Engineer: The target is a PepSY domain-containing protein from Pseudomonadota, possibly just one domain of it: MQLRHMLLAASTLSLATVAFAGPQCTDTPKTGWLTEEAMKQKIAADGYTIDKFKVTAGNCYEIYGKDKNGQKAEVYFNPVDGNVVKAKQG

The starting binder is an antibody Fv: VH: EVQLVQSGAEVKKPGSSVKVSCKASGGTFRYSFISWVRQAPGQGLEWMGVIIPIYGKANYAQKFQGRVTITADESTSTAYMELSSLRSEDTAVYYCARRSVTYFGLAYWGQGTLVTVSS VL: NFMLTQPHSVSESPGKTVTISCTRSSGSIRGPLVQWYQQRPGSAPTTVIYEYNKRPSGVPDRFSGSIDSSSNSASLTISGLKTEDEADYYCQSRDSKNNVYVFGGGTKLTVL

In silico complex, binder last:
């Protein structure tokens, strides 16, 4: 009785990761998001100005604008709670 | 649409206090920057301070520190500016103004409130 | 803190061009951003320029703005002057410490 050829094909379950162009912010449906108006006002209260405002494929609110120091900024916000997920200084 | 409506003109004696109201409509009041700016007759604009209602803490120009109190009431969407120990030099039009989301400037202005300090 | 210095008054004829200066006393004019306001008698100020050289919707393109880092100043330029441009003009900037705004002393523009 020879068990000499157990192929250890541990098939790695390769999780095919879908690479998105930006961060993933939430799985929450849009009905649970802050409105765009409320979000813009909150972003301003956080110290930013807004040149452009977008909804991303990763379910984020994204802005291009200026930070409190007047430097160009690109920032991704979680649309449910308004928290910063990713920020890029320009 | 953002609108700012201020309380009416006041005549005050030296040494007293004045409290000017600014009722906001449109936008989301709790996140707004509400600044106060005054202008004495024939003079320039003078920034006094700012409040963001959700944070509740005002920030003041150094000249007015200790004499001005800026507050906000979210339940009525109303900001207030109180100036104490009034002098004749405090005779001015007092404006409330709200910041733009697009720039670091005052985009929306109330109609102004004339405060006259005379004996 | 810092000051913004403007000429007290300027005058020019209809159809001509005027430039109003705004000089910052300390710290760089570049970075904190500069706004310009127009104020007509009896009215609240309105924004005519933001972020040095940008116009809000509805402001005519004859209004323009610039900065000059070597003189540490901003400028408002109004070409093709009209009598309706007769007003007081204020520059405004910030201390880099947040939420502190500073206005220039103001410039009265007379259109003769």
């Amino acid at each position: 009785m020879q068990l000499r050829h157990m192929l250890l094909a541990a098939s790695t379950l390769s999780l095919a990761t879908v690479a998105f162009a930006g961060p993933q912010c939430t799985d929450t449906p849009k009905t649970g998001w802050l409105t765009e108006e409320a979000m813009k006002q909150k972003i301003a209260a956080d110290g930013y100005t807004i040149d452009k405002f977008k909804v991303t494929a990763g379910n984020c609110y994204e802005i291009y604008g200026k930070d409190k120091n007047g430097q160009k900024a690109e920032v991704y916000f979680n649309p449910v709670d308004g928290n910063v997920v990713k920020a890029k200084q320009g | 649409e953002v609108q700012l409506v201020q309380s009416g003109a006041e005549v005050k004696k030296p040494g007293s206090s004045v409290k000017v109201s600014c009722k906001a409509s449109g936008g989301t009041f709790r996140y707004s920057f509400i600044s106060w700016v005054r202008q004495a007759p024939g003079q320039g604009l003078e920034w006094m301070g700012v409040i963001i209602p959700i944070y509740g803490k005002a920030n003041y120009a150094q000249k007015f520190q200790g004499r001005v109190t800026i507050t906000a009431d979210e339940s009525t969407s109303t900001a207030y500016m109180e100036l104490s120990s009034l002098r004749s030099e405090d005779t001015a039009v007092y404006y409330c103004a709200r910041r733009s989301v697009t720039y670091f400037g005052l985009a929306y202005w109330g109609q102004g409130t004339l405060v006259t300090v005379s004996s | 803190n810092f000051m913004l210095t403007q000429p007290h008054s300027v005058s020019e004829s209809p159809g001509k061009t005027v430039t109003i200066s705004c000089t910052r006393s300390s710290g760089s004019i570049r970075g904190p951003l500069v706004q310009w306001y127009q104020q007509r008698p009896g009215s609240a100020p309105t924004t005519v320029i933001y972020e040095y050289n940008k116009r809000p919707s509805g402001v005519p393109d004859r209004f323009s703005g610039s900065i000059d880092s070597s003189s540490n100043s901003a400028s408002l330029t109004i070409s093709g002057l009209k009598t309706e441009d007769e007003a007081d003009y204020y520059c405004q900037s910030r201390d880099s410490k947040n939420n502190v705004y500073v206005f220039g002393g103001g410039t009265k523009l007379t259109v003769l």

Where does it sit?

Analyst: The heavy-chain loops cover a target helix, around E37 to A45, and the adjoining loop and strand through I50. The light-chain loops meet the target's K66 to G70 turn. Numbering is sequential along each chain, and I mark binder residues as heavy-chain or light-chain. Every structure and change in binding here is computed, not measured.

Engineer: The starting design is the current lead. Any binding benefit from heavy-chain R98Y?

Analyst: None. It's a large predicted liability. This CDR-H3 arginine hydrogen-bonds to Q41 on the target helix, and with tyrosine the binder has no reliable placement. A rigid ring probably cannot reproduce the reach and geometry of arginine's donor groups.

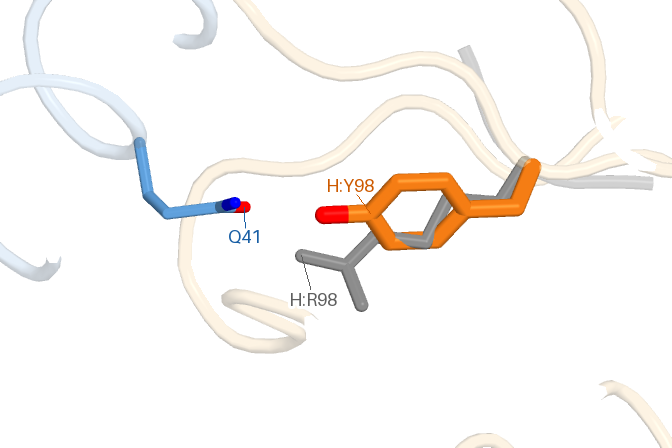
Heavy-chain R98Y is overlaid on the earlier pose beside target Q41, with the old side chain gray, the new one orange and the target's residues blue. Only one of the repeated predictions is pictured each time, with dashes for its possible hydrogen bonds; only those that persist from model to model count as bonds in the text.

Engineer: What would you expect heavy-chain S32D to do to binding strength?

Analyst: Probably weaken it greatly. The CDR-H1 serine only grazes target Q41, yet the aspartate variant yields no trustworthy complex. A charge may be hard to accommodate there, but that faint contact doesn't explain the loss.

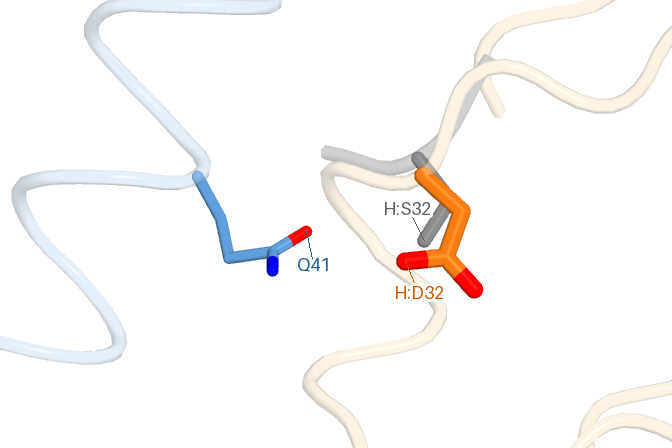
Heavy-chain S32D is overlaid on the earlier pose beside target Q41.

Engineer: Does light-chain K54H bind less well than the current lead?

Analyst: Yes, far less well in the prediction. The CDR-L2 lysine lies near target K66, another positive charge. Histidine makes no lasting target contact, and heavy-chain F104 loses its packing on target Y48. Removing an apparent repulsion doesn't help, and the contacts leave the reason unclear.

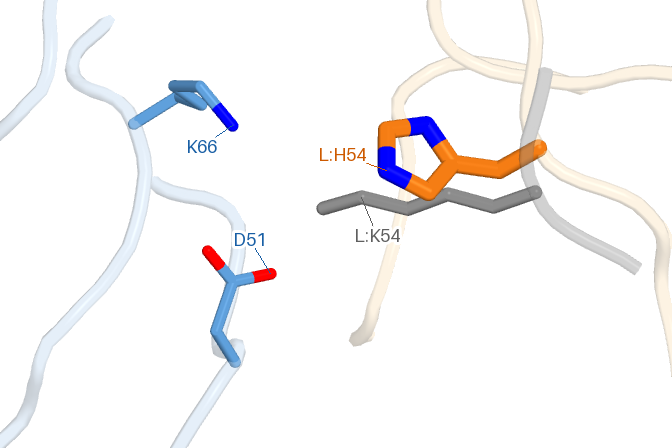
Light-chain K54H is shown with target D51 and K66.

Engineer: Any benefit from light-chain G31N?

Analyst: None, it's predicted to hurt. The CDR-L1 glycine brushes target N69 and G70, while asparagine brushes only N69. Light-chain S96 gains a hydrogen bond to target N69, but light-chain L33 comes off target K66, and heavy-chain F104 off target G47 and Y48. Adding a side chain may shift the fit against the turn.

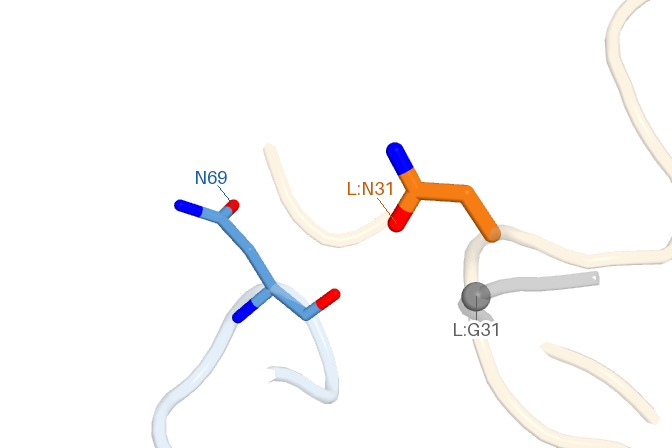
Light-chain G31N is shown with target N69.

Engineer: What should heavy-chain I54Y do to binding, if anything?

Analyst: Probably strengthen it, so this variant becomes the current lead. Neither residue at this CDR-H2 position holds a steady target contact. Elsewhere, heavy-chain T28 gains backbone and side-chain hydrogen bonds to target E37, while heavy-chain F33 loses its packing on target A44 and A45. The benefit seems indirect, perhaps from a reseating along the helix.

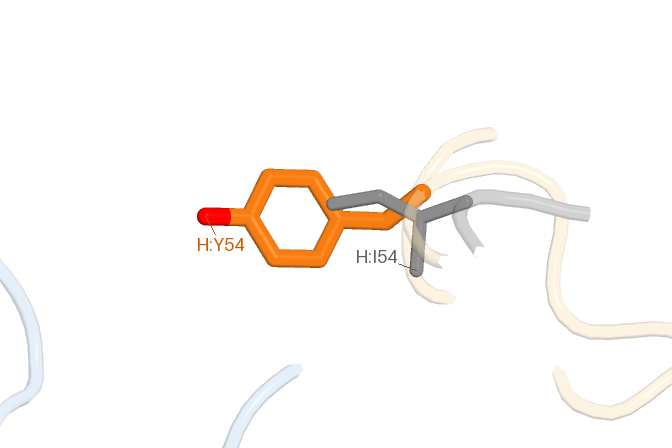
Heavy-chain I54Y is shown with no target residue near enough to draw.

Engineer: Does adding heavy-chain Y103R leave binding weaker than in the current lead?

Analyst: Yes, much weaker, as modelled. The CDR-H3 tyrosine only skims target T49, but with arginine no dependable pose emerges. The ring may support the loop's own shape, which target contacts wouldn't reveal.

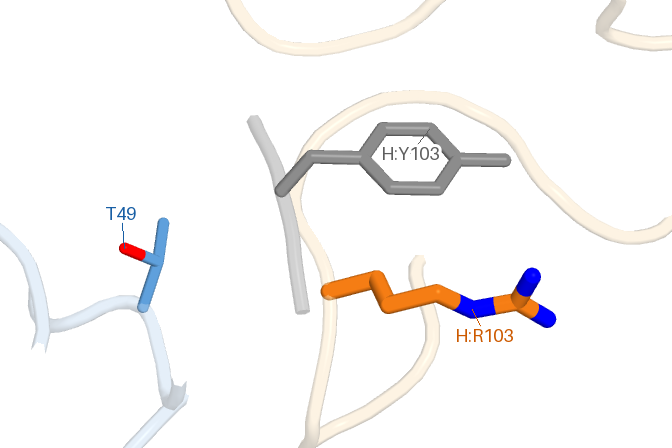
Heavy-chain Y103R is overlaid on the earlier pose beside target T49.

Engineer: Any gain from light-chain G31Y?

Analyst: None. It's a severe predicted liability. Where glycine brushes target N69 and G70, tyrosine rests against G70, and heavy-chain F104 loses target Y48. Both replacements here do worse, suggesting that the position needs glycine's small size or backbone freedom.

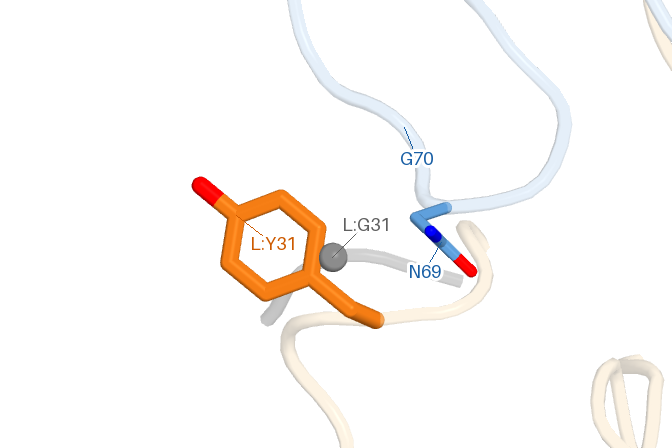
Light-chain G31Y is shown with target N69 and G70.

Engineer: How would you expect light-chain R94T to affect binding?

Analyst: It probably weakens it sharply. This CDR-L3 arginine hydrogen-bonds to the backbone of target K68, and the threonine variant can't be placed with confidence. Threonine is presumably too short to span that gap.

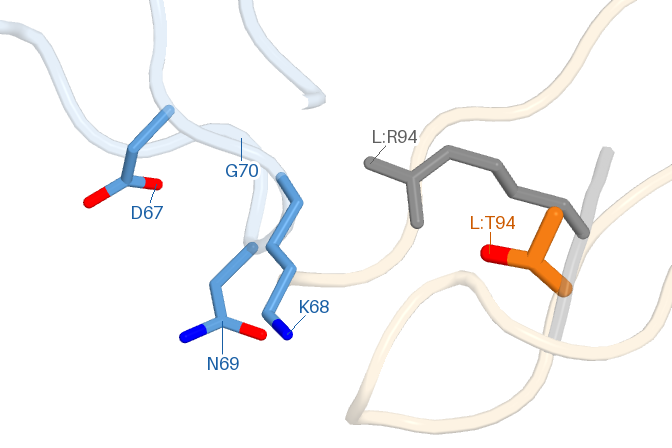
Light-chain R94T is shown with target D67, K68, N69 and G70.

Engineer: Does light-chain S96D bind less well than the current lead?

Analyst: Yes, predicted binding is far weaker. The CDR-L3 serine lightly touches target K68 and N69. Aspartate keeps only the touch on N69, and light-chain L33 loses its packing on target K66. Despite the nearby target lysines, no salt bridge appears, so the charge may carry a cost with no return.

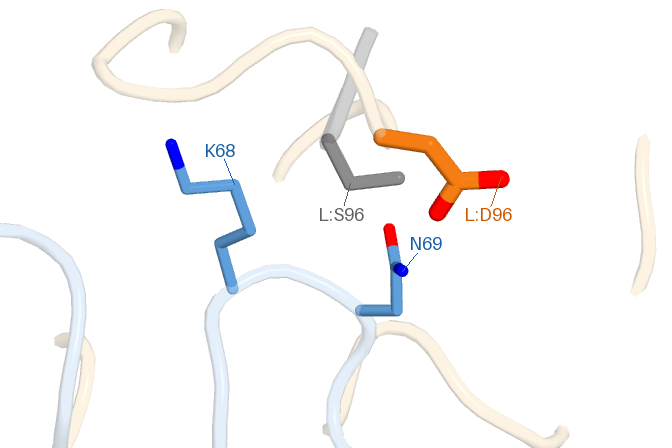
Light-chain S96D is shown with target K68 and N69.

Engineer: Any binding benefit from heavy-chain V101L?

Analyst: None, the prediction is worse. In the current lead, this CDR-H3 valine nestles against target K40, Q41 and A44, while its backbone hydrogen-bonds to that of target I50. Leucine keeps everything except A44. The shorter, beta-branched valine seems to fit the helix better.

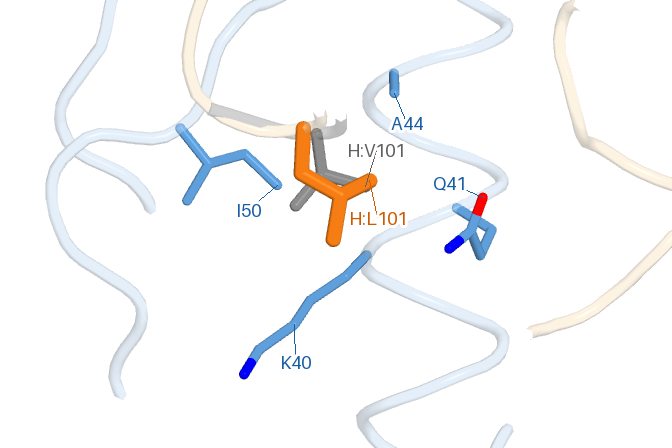
Heavy-chain V101L is shown with target K40, Q41, A44 and I50.

Engineer: What would light-chain R94Y do to binding strength?

Analyst: Probably reduce it greatly. Arginine's bond to the target K68 backbone again gives way to an uncertain pose. With both a small and a bulky replacement faring badly, the likely need is a long, flexible, positive hydrogen-bond donor.

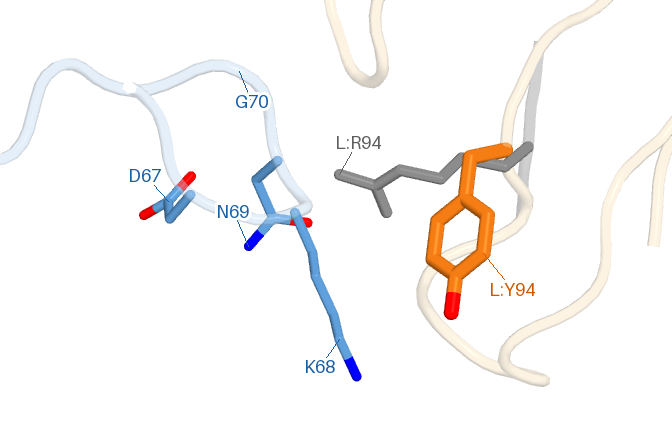
Light-chain R94Y is shown with target D67, K68, N69 and G70.

Engineer: Does heavy-chain T102Y bind less well than the current lead?

Analyst: No, it's predicted to bind better, and it is carried forward. The CDR-H3 threonine only grazes target T49, I50 and D51. Tyrosine lies against I50 and hydrogen-bonds to target K40. Bridging strand and helix apparently outweighs heavy-chain F104 losing target G47 and Y48, which also suggests those losses alone don't explain the earlier setbacks.

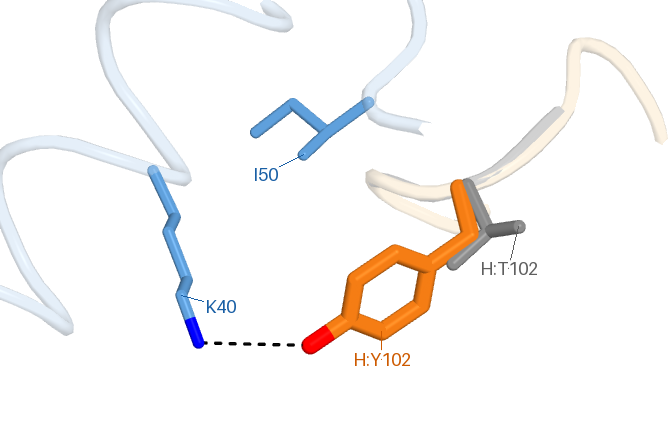
Heavy-chain T102Y is shown with target K40 and I50.

Engineer: Any benefit from heavy-chain F104E?

Analyst: None. It's a major liability in the prediction. This CDR-H3 phenylalanine still presses on target T49, and glutamate leaves no convincing bound arrangement. It probably sacrifices ring packing while bringing a negative charge near target D67.

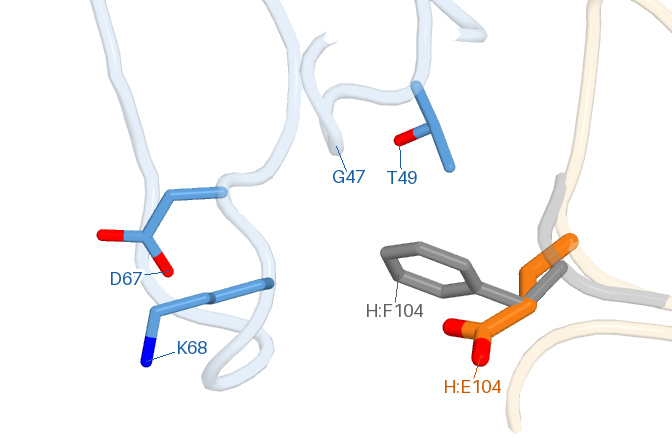
Heavy-chain F104E is overlaid on the earlier pose beside target G47, T49, D67 and K68.

Engineer: What do you expect heavy-chain F33L to do to binding?

Analyst: Probably strengthen it, and it joins the current lead. The CDR-H1 phenylalanine no longer has a stable target contact, whereas leucine restores packing on target A44 and A45. A smaller hydrophobic side chain may settle more easily against these alanines.

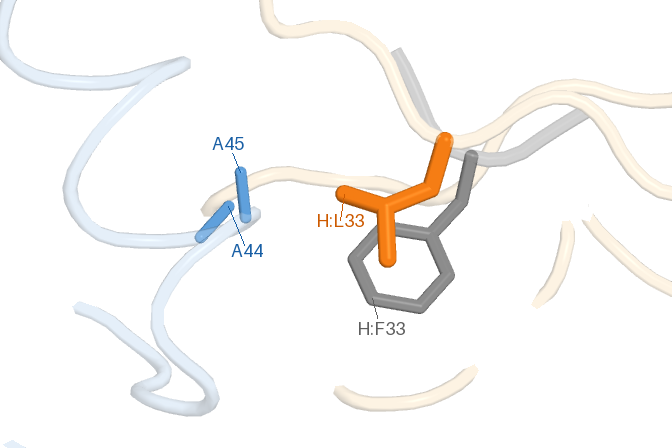
Heavy-chain F33L is shown with target A44 and A45.

Engineer: Does light-chain E51Y bind less well than the current lead?

Analyst: Yes, less well, as computed. The CDR-L2 glutamate forms a salt bridge with target K66, though it also sits near the negative target D51. Tyrosine hydrogen-bonds to K66 and leans on it. Heavy-chain V101 gains packing on target I50, and light-chain K54 is no longer close to target K66. These changes apparently don't repay the lost salt bridge.

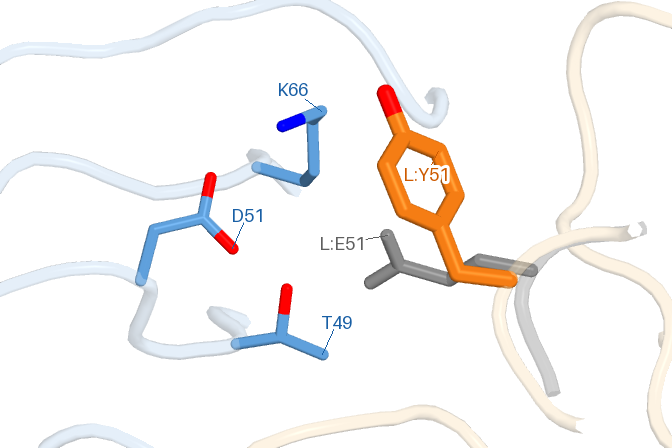
Light-chain E51Y is shown with target T49, D51 and K66.

Engineer: Any benefit from light-chain E51L?

Analyst: None, it's a large predicted loss. The salt bridge to target K66 disappears and the binder adopts a different pose, with leucine against target Q41 and K42. Both trials here suggest that a polar partner for K66 helps orient the binder, and that a negative one serves best.

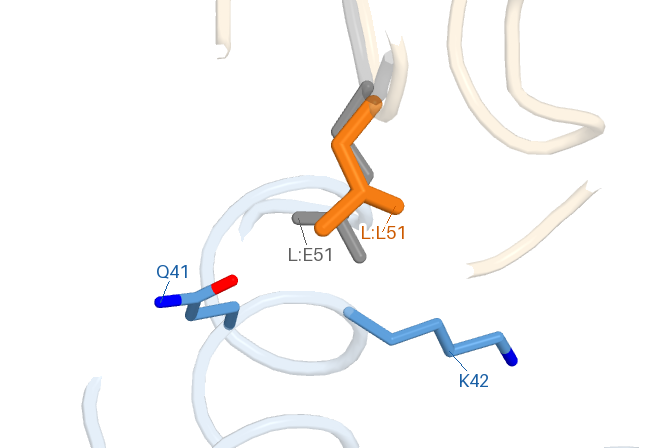
Light-chain E51L is shown with target Q41 and K42, with the earlier binder overlaid on the variant's pose.

Engineer: Which design comes out best overall?

Analyst: The one with heavy-chain F33L+I54Y+T102Y. Its predicted binding is far better than the starting design's, and its interface is modelled with confidence. Its sequence is: VH: EVQLVQSGAEVKKPGSSVKVSCKASGGTFRYSLISWVRQAPGQGLEWMGVIIPYYGKANYAQKFQGRVTITADESTSTAYMELSSLRSEDTAVYYCARRSVYYFGLAYWGQGTLVTVSS VL: NFMLTQPHSVSESPGKTVTISCTRSSGSIRGPLVQWYQQRPGSAPTTVIYEYNKRPSGVPDRFSGSIDSSSNSASLTISGLKTEDEADYYCQSRDSKNNVYVFGGGTKLTVL

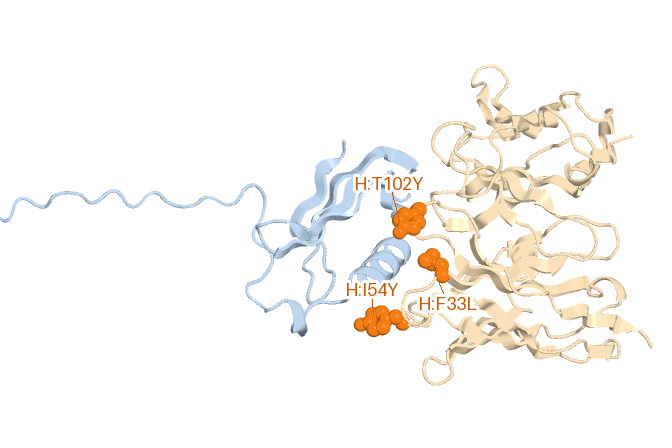
The whole final complex shows the target in pale blue and the binder in pale orange, with side chains that differ from the start as orange spheres.

Engineer: So what does this target want from a binder?

Analyst: Along the helix and strand, the predictions favor closely fitted hydrophobic side chains: heavy-chain L33 on target A44 and A45, heavy-chain V101 on target K40, Q41 and A44, and heavy-chain F104 on target T49. They also favor hydrogen-bond donors with reach, namely heavy-chain R98 for target Q41 and heavy-chain Y102 for target K40. Heavy-chain Y54 seems to help indirectly. Heavy-chain T28, Y55 and R99 add hydrogen bonds, though no trial tests them.

At the turn, the predictions favor the negative light-chain E51 facing target K66 and the long light-chain R94 reaching the target K68 backbone. They argue against enlarging light-chain G31 or heavy-chain V101, and against acidic replacements for heavy-chain S32, heavy-chain F104 or light-chain S96. They also favor keeping heavy-chain Y103 and light-chain K54, since a faint or awkward-looking contact need not mean a residue is dispensable.